# Substitutions in a three-helix minibinder against an ArsR/SmtB family transcription factor

The target was a metalloregulator, an ArsR/SmtB family transcription factor from Oscillibacter sp.

Target sequence: MIEQRQELNRVAGYFKVLSDCSRIRILTLLLNDEYCVNDLAACLGMSKSAVSHQLRILRSECLVKSHRVGKQVFYSISDTYVQETLTAGKKHILRYFGGGSNRNE

Starting minibinder sequence: SELREIIKDVVDINDEFMEFMKSDLSPEEKKKVIKELTKRIRELRKRARKLLEKLREEGKEEEAEIVLFLVFAMILMRAQLAAQ

Every structure and every judgement of binding below was computed, and none has been tested by experiment.

## R56Y

R56, on the binder's second helix, formed a salt bridge with the target's E84. This variant put tyrosine there and left the rest of the starting design alone. It was a poorer predicted binder, and the starting design remained the current lead. Y56 could not be placed reliably against the target. Tyrosine carries no charge, so it probably could not replace the arginine's pairing with E84.

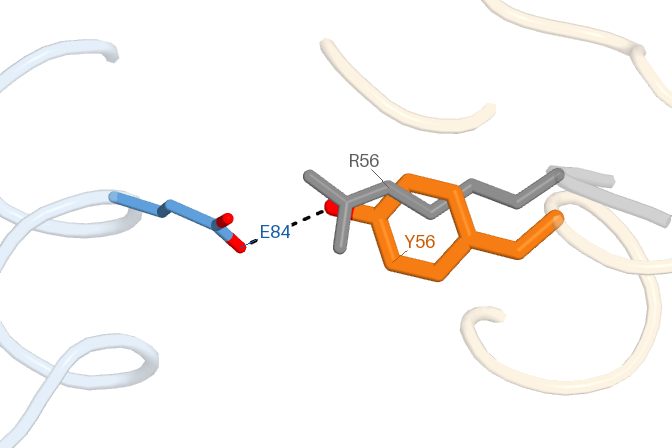
Close-up of R56Y near the target's E84, with the old side chain in gray, the new one in orange and the target in blue. Throughout, dashed lines are the polar contacts of just the one model drawn; the discussion ignores those that don't recur across predictions.

## L3I/R56K

The same arginine was exchanged for lysine, together with L3I near the start of helix 1. L3 had no lasting contact with the target, while R56 paired with the target's E84. The double variant was predicted to destabilize the complex, and neither substitution was kept. Neither new side chain settled into a dependable position. Lysine keeps the positive charge, so charge alone did not secure this site, though L3I may have shared in the loss.

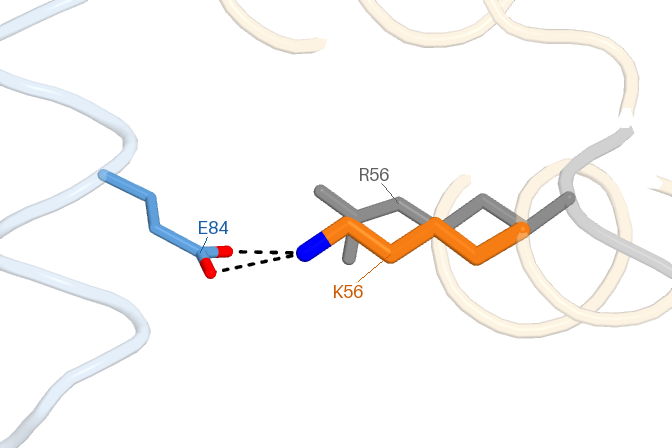
Close-up of R56K near the target's E84.

## R4Y/F72N

R4, on helix 1, made a salt bridge with the target's E3. F72, on helix 3, lay against the target's T85, L86, G89 and I93. Tyrosine and asparagine took their places. The result was a much poorer predicted binder, and the current lead stood. The model gave no trustworthy placement for Y4 or N72. The pair removed a charge and a large aromatic side chain together, and either loss could have contributed.

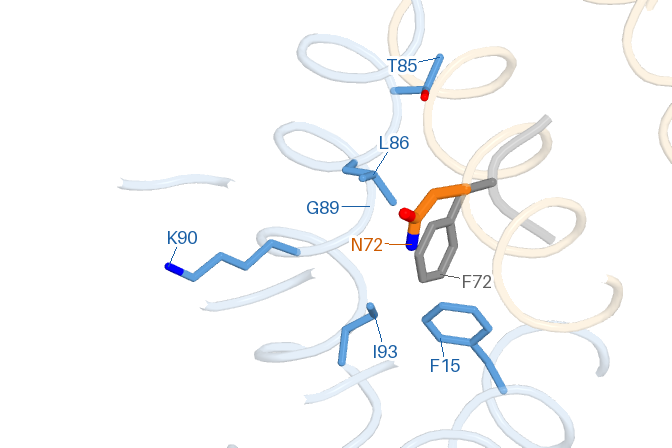
Close-up of F72N among the target's F15, T85, L86, G89, K90 and I93.

## V71N/Q80S

Both positions are on helix 3. V71 rested on the target's Y81 and T85, and Q80 hydrogen-bonded to the target's R23. They became asparagine and serine. This variant was a better predicted binder and became the current lead, carrying both substitutions forward. N71 stayed packed on Y81 and T85 and added hydrogen bonds to both, whereas S80 only grazed the target's L18 and R23. The binder's L68 also lost its contact with T85. The new hydrogen bonds are a plausible source of the gain, but the two substitutions were not separated.

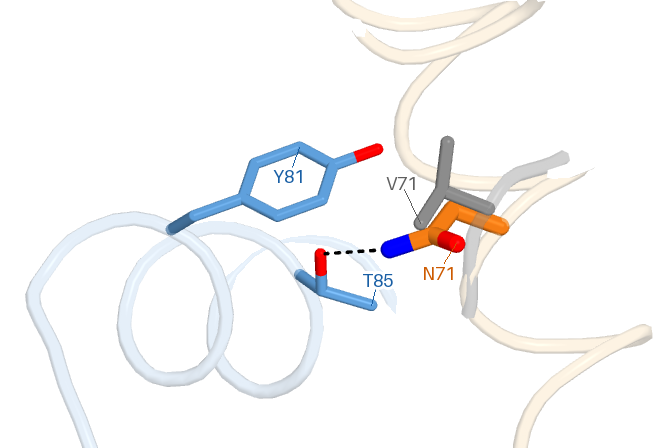
Close-up of V71N beside the target's Y81 and T85.

## E65D/F72I

In the current lead, E65 on helix 3 formed a salt bridge with the target's K91, and F72 packed among the target's F15, L86, G89 and I93. Aspartate kept the acid at 65 on a shorter side chain, and isoleucine kept position 72 greasy but not aromatic. The double variant was predicted to destabilize the complex severely, so the lead was unchanged. Neither D65 nor I72 had a well-defined position. Loss of the aromatic ring, loss of reach at 65, or both may be responsible.

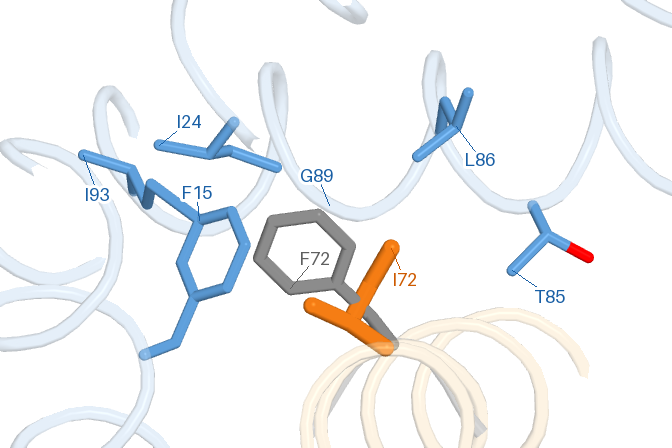
Close-up of F72I among the target's F15, I24, T85, L86, G89 and I93.

## R4N/R49Y

R4 again paired with the target's E3, and R49 on helix 2 lay against the target's Y81. Asparagine and tyrosine were introduced. As a predicted binder this variant was poorer than the current lead, which was retained. N4 hydrogen-bonded to the target's Q4 in place of the salt bridge, Y49 still packed on Y81, and the binder's I7 touched the target's L8. Exchanging a charge pair for a neutral hydrogen bond is the likeliest cost, although R49Y cannot be excluded.

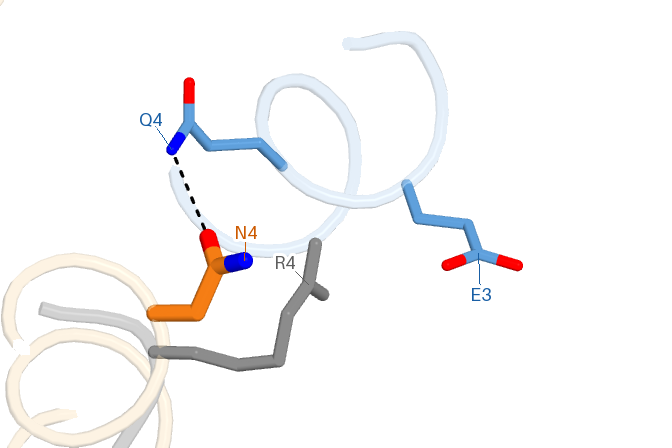
Close-up of R4N near the target's E3 and Q4.

## N14T

N14, on helix 1, packed on the target's Y14. Threonine replaced it, with nothing else altered. The substitution was predicted to stabilize the complex, and N14T joined the current lead. T14 packed on the same tyrosine, so the listed contacts do not explain the gain. Threonine's methyl group, less polar than asparagine's amide, may simply suit an aromatic neighbor better.

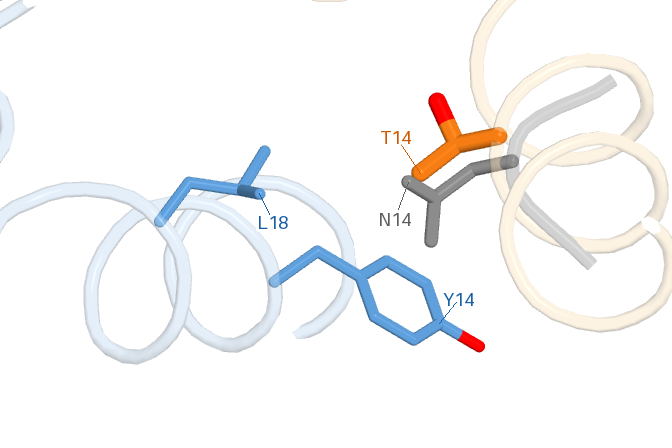
Close-up of N14T near the target's Y14 and L18.

## F69Y/R78V

F69, in the middle of helix 3, packed against the target's L8, V11, A12, F15 and H92. Further along, R78 both packed on and formed a salt bridge with the target's E61. Tyrosine and valine were substituted. The complex was predicted to be strongly destabilized, and the lead was kept. Y69 held on to L8, F15 and H92, and its side chain hydrogen-bonded to the backbone of A12, but it lost V11. V78 still touched E61 without a charge to offer. The binder's R42 formed a salt bridge with E61 instead, while R4 and A82 lost contacts with Q4 and E61 respectively. An added hydroxyl in a greasy site and a missing charge are both possible causes.

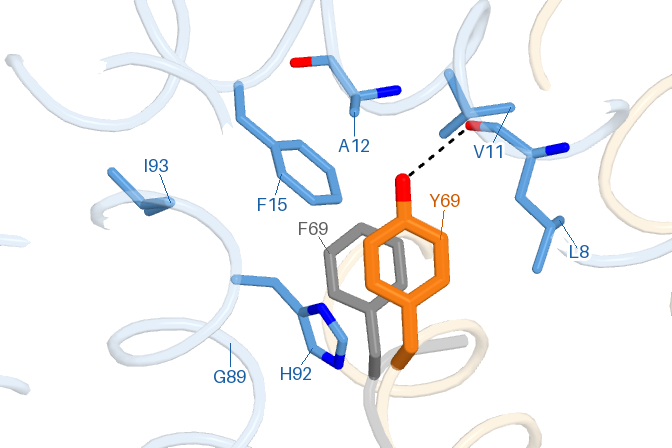
Close-up of F69Y among the target's L8, V11, A12, F15, G89, H92 and I93.

## F69L/F72R

Two phenylalanines on helix 3 were replaced together. F69 packed on the target's L8, V11, A12, F15 and H92, and F72 on its T85, L86, G89 and I93. Leucine went in at 69 and arginine at 72. This was a far poorer predicted binder, and the current lead did not change. Neither replacement found a settled place at the interface. Both aromatic rings were gone, and one gave way to a charge, which probably fits a largely nonpolar surface badly.

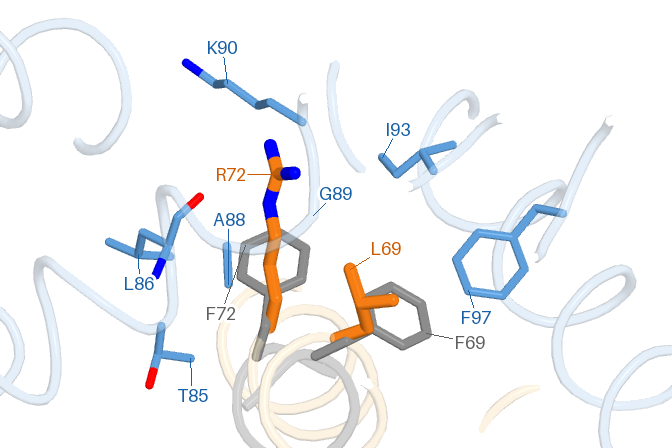
Close-up of F69L and F72R near the target's T85, L86, A88, G89, K90, I93 and F97.

## I7V/R45L

I7, on helix 1, packed on the target's Q4, E7 and L8, and R45, on helix 2, came only marginally near its Y81. Valine and leucine were the replacements. The pair was predicted to destabilize the complex, and the lead carried on unaltered. V7 kept all three of its neighbors, but L45 had no stable contact. The binder's R78 gained a hydrogen bond to the backbone of E61, while R4 lost its packing on Q4 and N71 its hydrogen bond to T85. Valine is smaller than isoleucine and may have filled the site less well, but the contacts do not settle which substitution mattered.

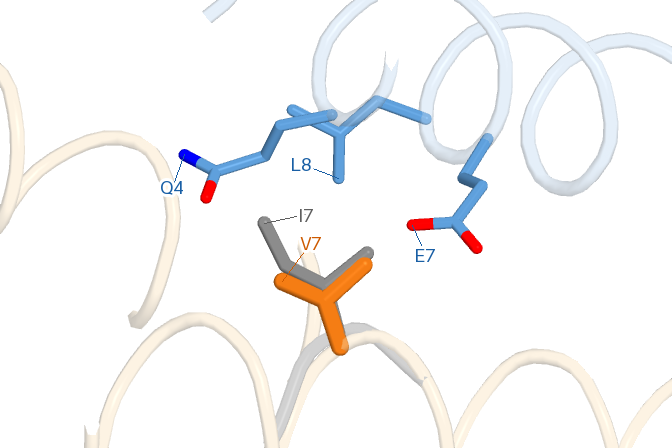
Close-up of I7V near the target's Q4, E7 and L8.

## F72R

Here F72R was made alone in the current lead, where the phenylalanine packed on the target's T85, L86, G89 and I93. The single substitution gave a far poorer predicted binder and was not carried forward. R72 had no reliable position. With no other change to share the blame, the loss belongs to F72R; a charged, non-aromatic side chain probably could not replace the ring against these mostly nonpolar neighbors.

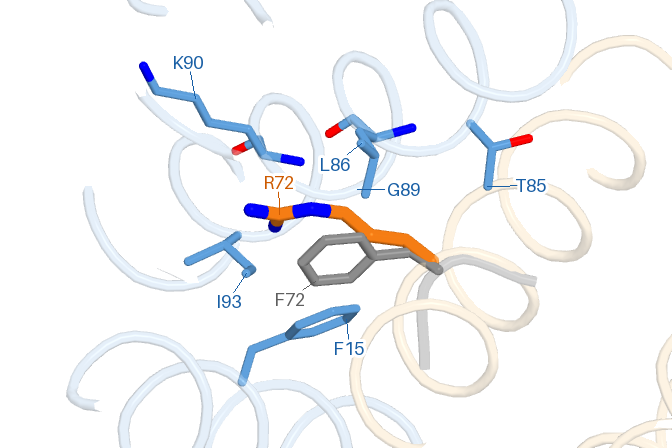
Close-up of F72R among the target's F15, T85, L86, G89, K90 and I93.

## E65K/R78N

E65 packed on the target's K91 and H92 and formed a salt bridge with K91, and R78 did the same with the target's E61. Lysine reversed the charge at 65, and asparagine removed it at 78. The complex was predicted to be greatly destabilized, leaving the lead in place. K65 kept no steady contact, and N78 packed on E61 without a salt bridge. Elsewhere, the binder's R42 paired with E61, R49 made a hydrogen bond to Y81 through its own backbone, and L68 regained T85. These gains did not make up the deficit. Lysine facing K91 would be expected to repel it.

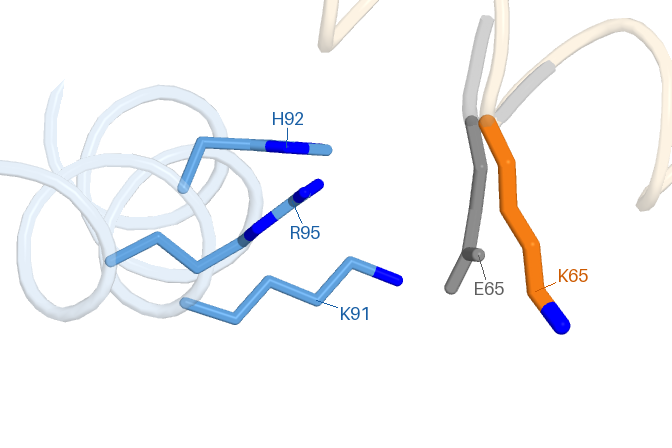
Close-up of E65K near the target's K91, H92 and R95.

## V11D/E65W

V11, on helix 1, packed on the target's E7, while E65 held its salt bridge with K91 and its packing on H92. Aspartate and tryptophan replaced them. This variant was a much poorer predicted binder, and both original residues stayed. Neither D11 nor W65 was placed with any certainty. Tryptophan cannot pair with K91, and an aspartate near E7 sets acid beside acid, so either substitution may have done harm.

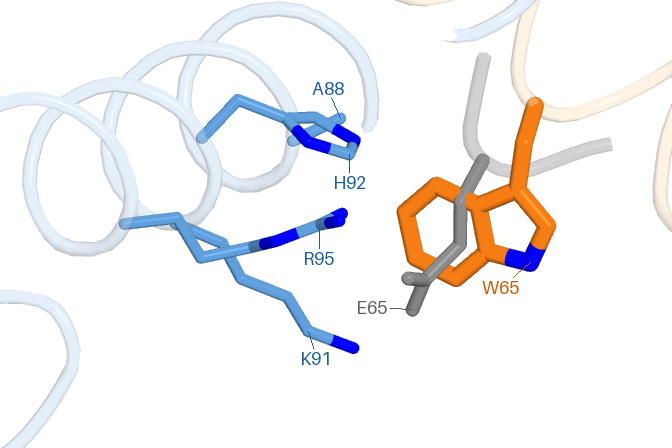
Close-up of E65W near the target's A88, K91, H92 and R95.

## L70T

L70, on helix 3, only skimmed the target's L8. It was changed to threonine on its own. The effect was large: the complex was predicted to be strongly destabilized, and leucine was retained. T70 made the same slight contact with L8, and the only recorded loss was the binder's R4 packing on Q4. Such small differences do not account for the size of the drop. Threonine is smaller and more polar than leucine, which may matter in ways the contacts do not show.

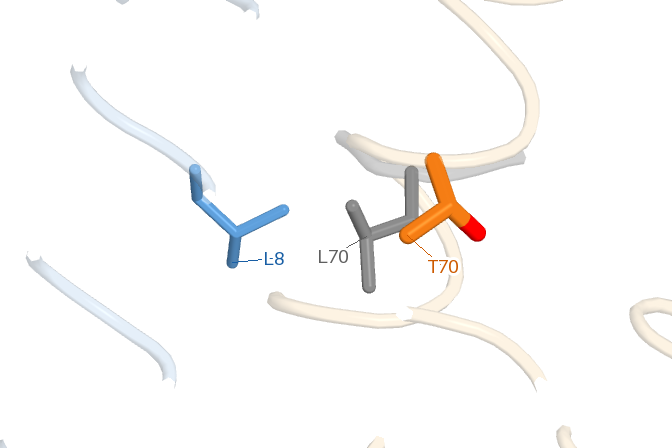
Close-up of L70T near the target's L8.

## L68E/A79L

On helix 3, L68 packed on the target's E84, and the small A79 lay lightly near its R23, I57 and E61. Glutamate and leucine were substituted. The variant was a far poorer predicted binder, and the current lead held. Neither new residue had a dependable position. Position 68 lost a greasy side chain and position 79 gained bulk, and either could have hurt.

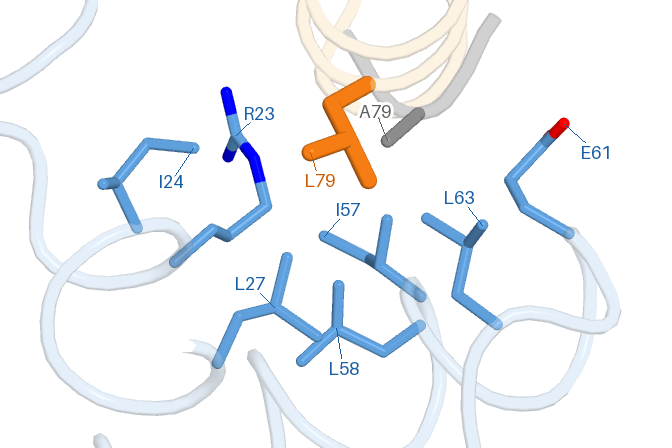
Close-up of A79L among the target's R23, I24, L27, I57, L58, E61 and L63.

## V11L/L68K

V11 again packed on the target's E7, and L68 on its E84. Leucine enlarged the first, and lysine gave the second a positive charge that might have suited E84. Even so, the pair was predicted to destabilize the complex markedly, and neither was adopted. Both side chains lacked a convincing placement. Loss of the nonpolar side chain at 68 is a possible reason, but V11L remains an equal suspect.

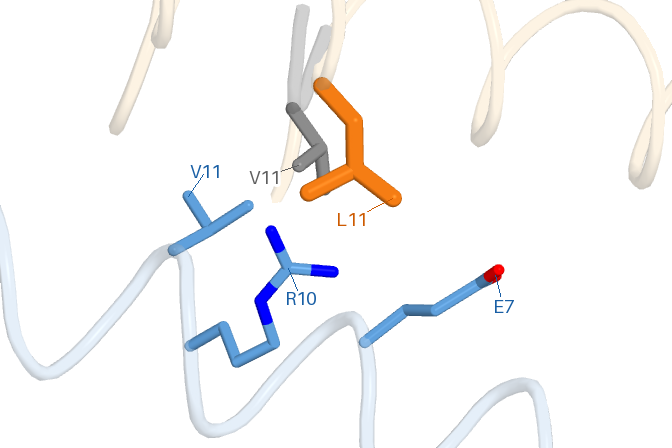
Close-up of V11L near the target's E7, R10 and V11.

## R49Y/I75H

R49 packed on the target's Y81, and I75, on helix 3, on its L63 and T85. They became tyrosine and histidine. This was a much poorer predicted binder, so the lead was not updated. Neither Y49 nor H75 adopted a well-supported position. Histidine is more polar than isoleucine and may have suited L63 poorly, though the contribution of R49Y is unresolved.

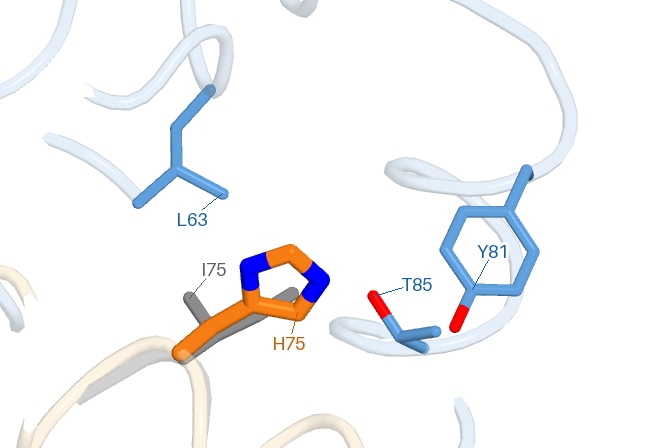
Close-up of I75H near the target's L63, Y81 and T85.

## I7N

I7 packed on the target's Q4, E7 and L8. Asparagine replaced it as the only substitution. The complex was predicted to be severely destabilized, and isoleucine was kept. N7 hydrogen-bonded to E7 but no longer packed on its former neighbors. The binder's F69 gained G89, while R4 lost its packing on Q4 and V11 its contact with E7. One polar contact probably could not repay the lost nonpolar packing.

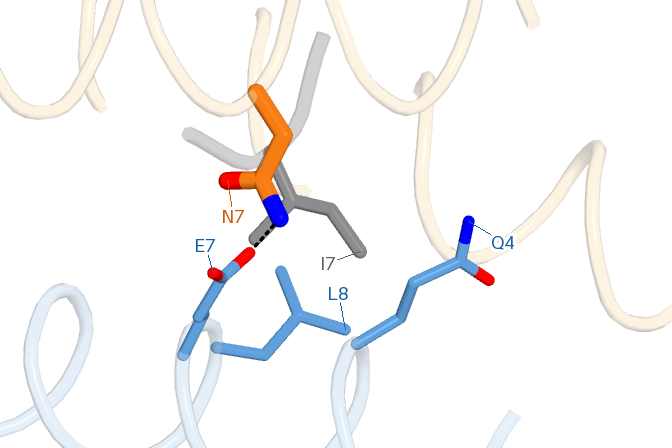
Close-up of I7N near the target's Q4, E7 and L8.

## I66D/L76M

Both residues are on helix 3. I66 packed on the target's L8, and L76 on its F15 and I24. Aspartate and methionine replaced them. The variant was a better predicted binder than the current lead and took its place with both substitutions. D66 formed a salt bridge with the target's R5 while still touching L8, and M76 kept F15 and I24 and added L27. R4 lost its packing on Q4. An added charge pair and wider nonpolar contact both fit the gain, which cannot be divided between them.

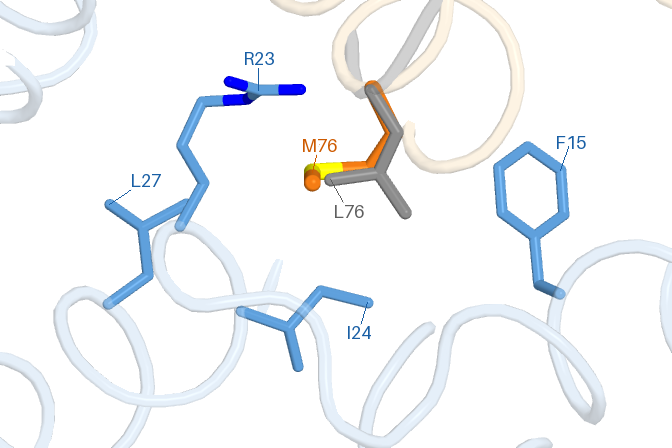
Close-up of L76M among the target's F15, R23, I24 and L27.

## The overall best design

The last lead was the best design overall, carrying N14T, I66D, V71N, L76M and Q80S. It was a far better predicted binder than the starting design, with a confidently modelled interface. In this final model S80 hydrogen-bonded to the target's R23.

Final minibinder sequence: SELREIIKDVVDITDEFMEFMKSDLSPEEKKKVIKELTKRIRELRKRARKLLEKLREEGKEEEAEDVLFLNFAMIMMRASLAAQ

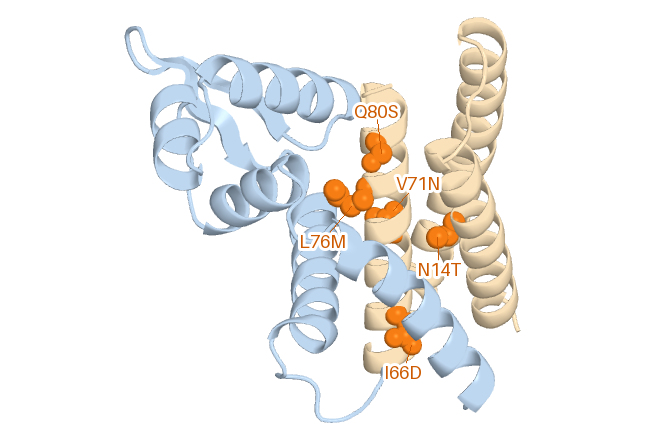
The whole final complex, with the target in pale blue, the binder in pale orange and the side chains that differ from the start as orange spheres.

## What this target wants from a binder

The predictions favor a third helix that carries most of the interface. Position 72 needs phenylalanine: arginine failed there alone, and asparagine and isoleucine failed in company. F69 is probably best kept too, although tyrosine and leucine were tried only alongside other substitutions. Nonpolar side chains are also favored at 7, 68, 70 and 75, with the clearest support at 7 and 70, where single polar replacements were costly. Methionine is acceptable at 76.

Around this greasy center, charges should match the target's. Arginine at 4, 56 and 78 answers the target's E3, E84 and E61, glutamate at 65 answers K91, and aspartate at 66 can answer R5. Only R56Y tested one of these salt bridges by itself, so the others are less certain. Beside the target's Y81 and T85, asparagine at 71 can combine packing with hydrogen bonds, and threonine at 14 suits the target's Y14.

The predictions advise against charged or polar residues in the nonpolar center, reversed charge opposite K91, and trading the arginines for neutral side chains. Extra bulk at 79 and changes at 11 are best treated with caution, since neither was tested alone. A new hydrogen bond is no guarantee of improvement: it accompanied gains at 71, but did not rescue asparagine at 7.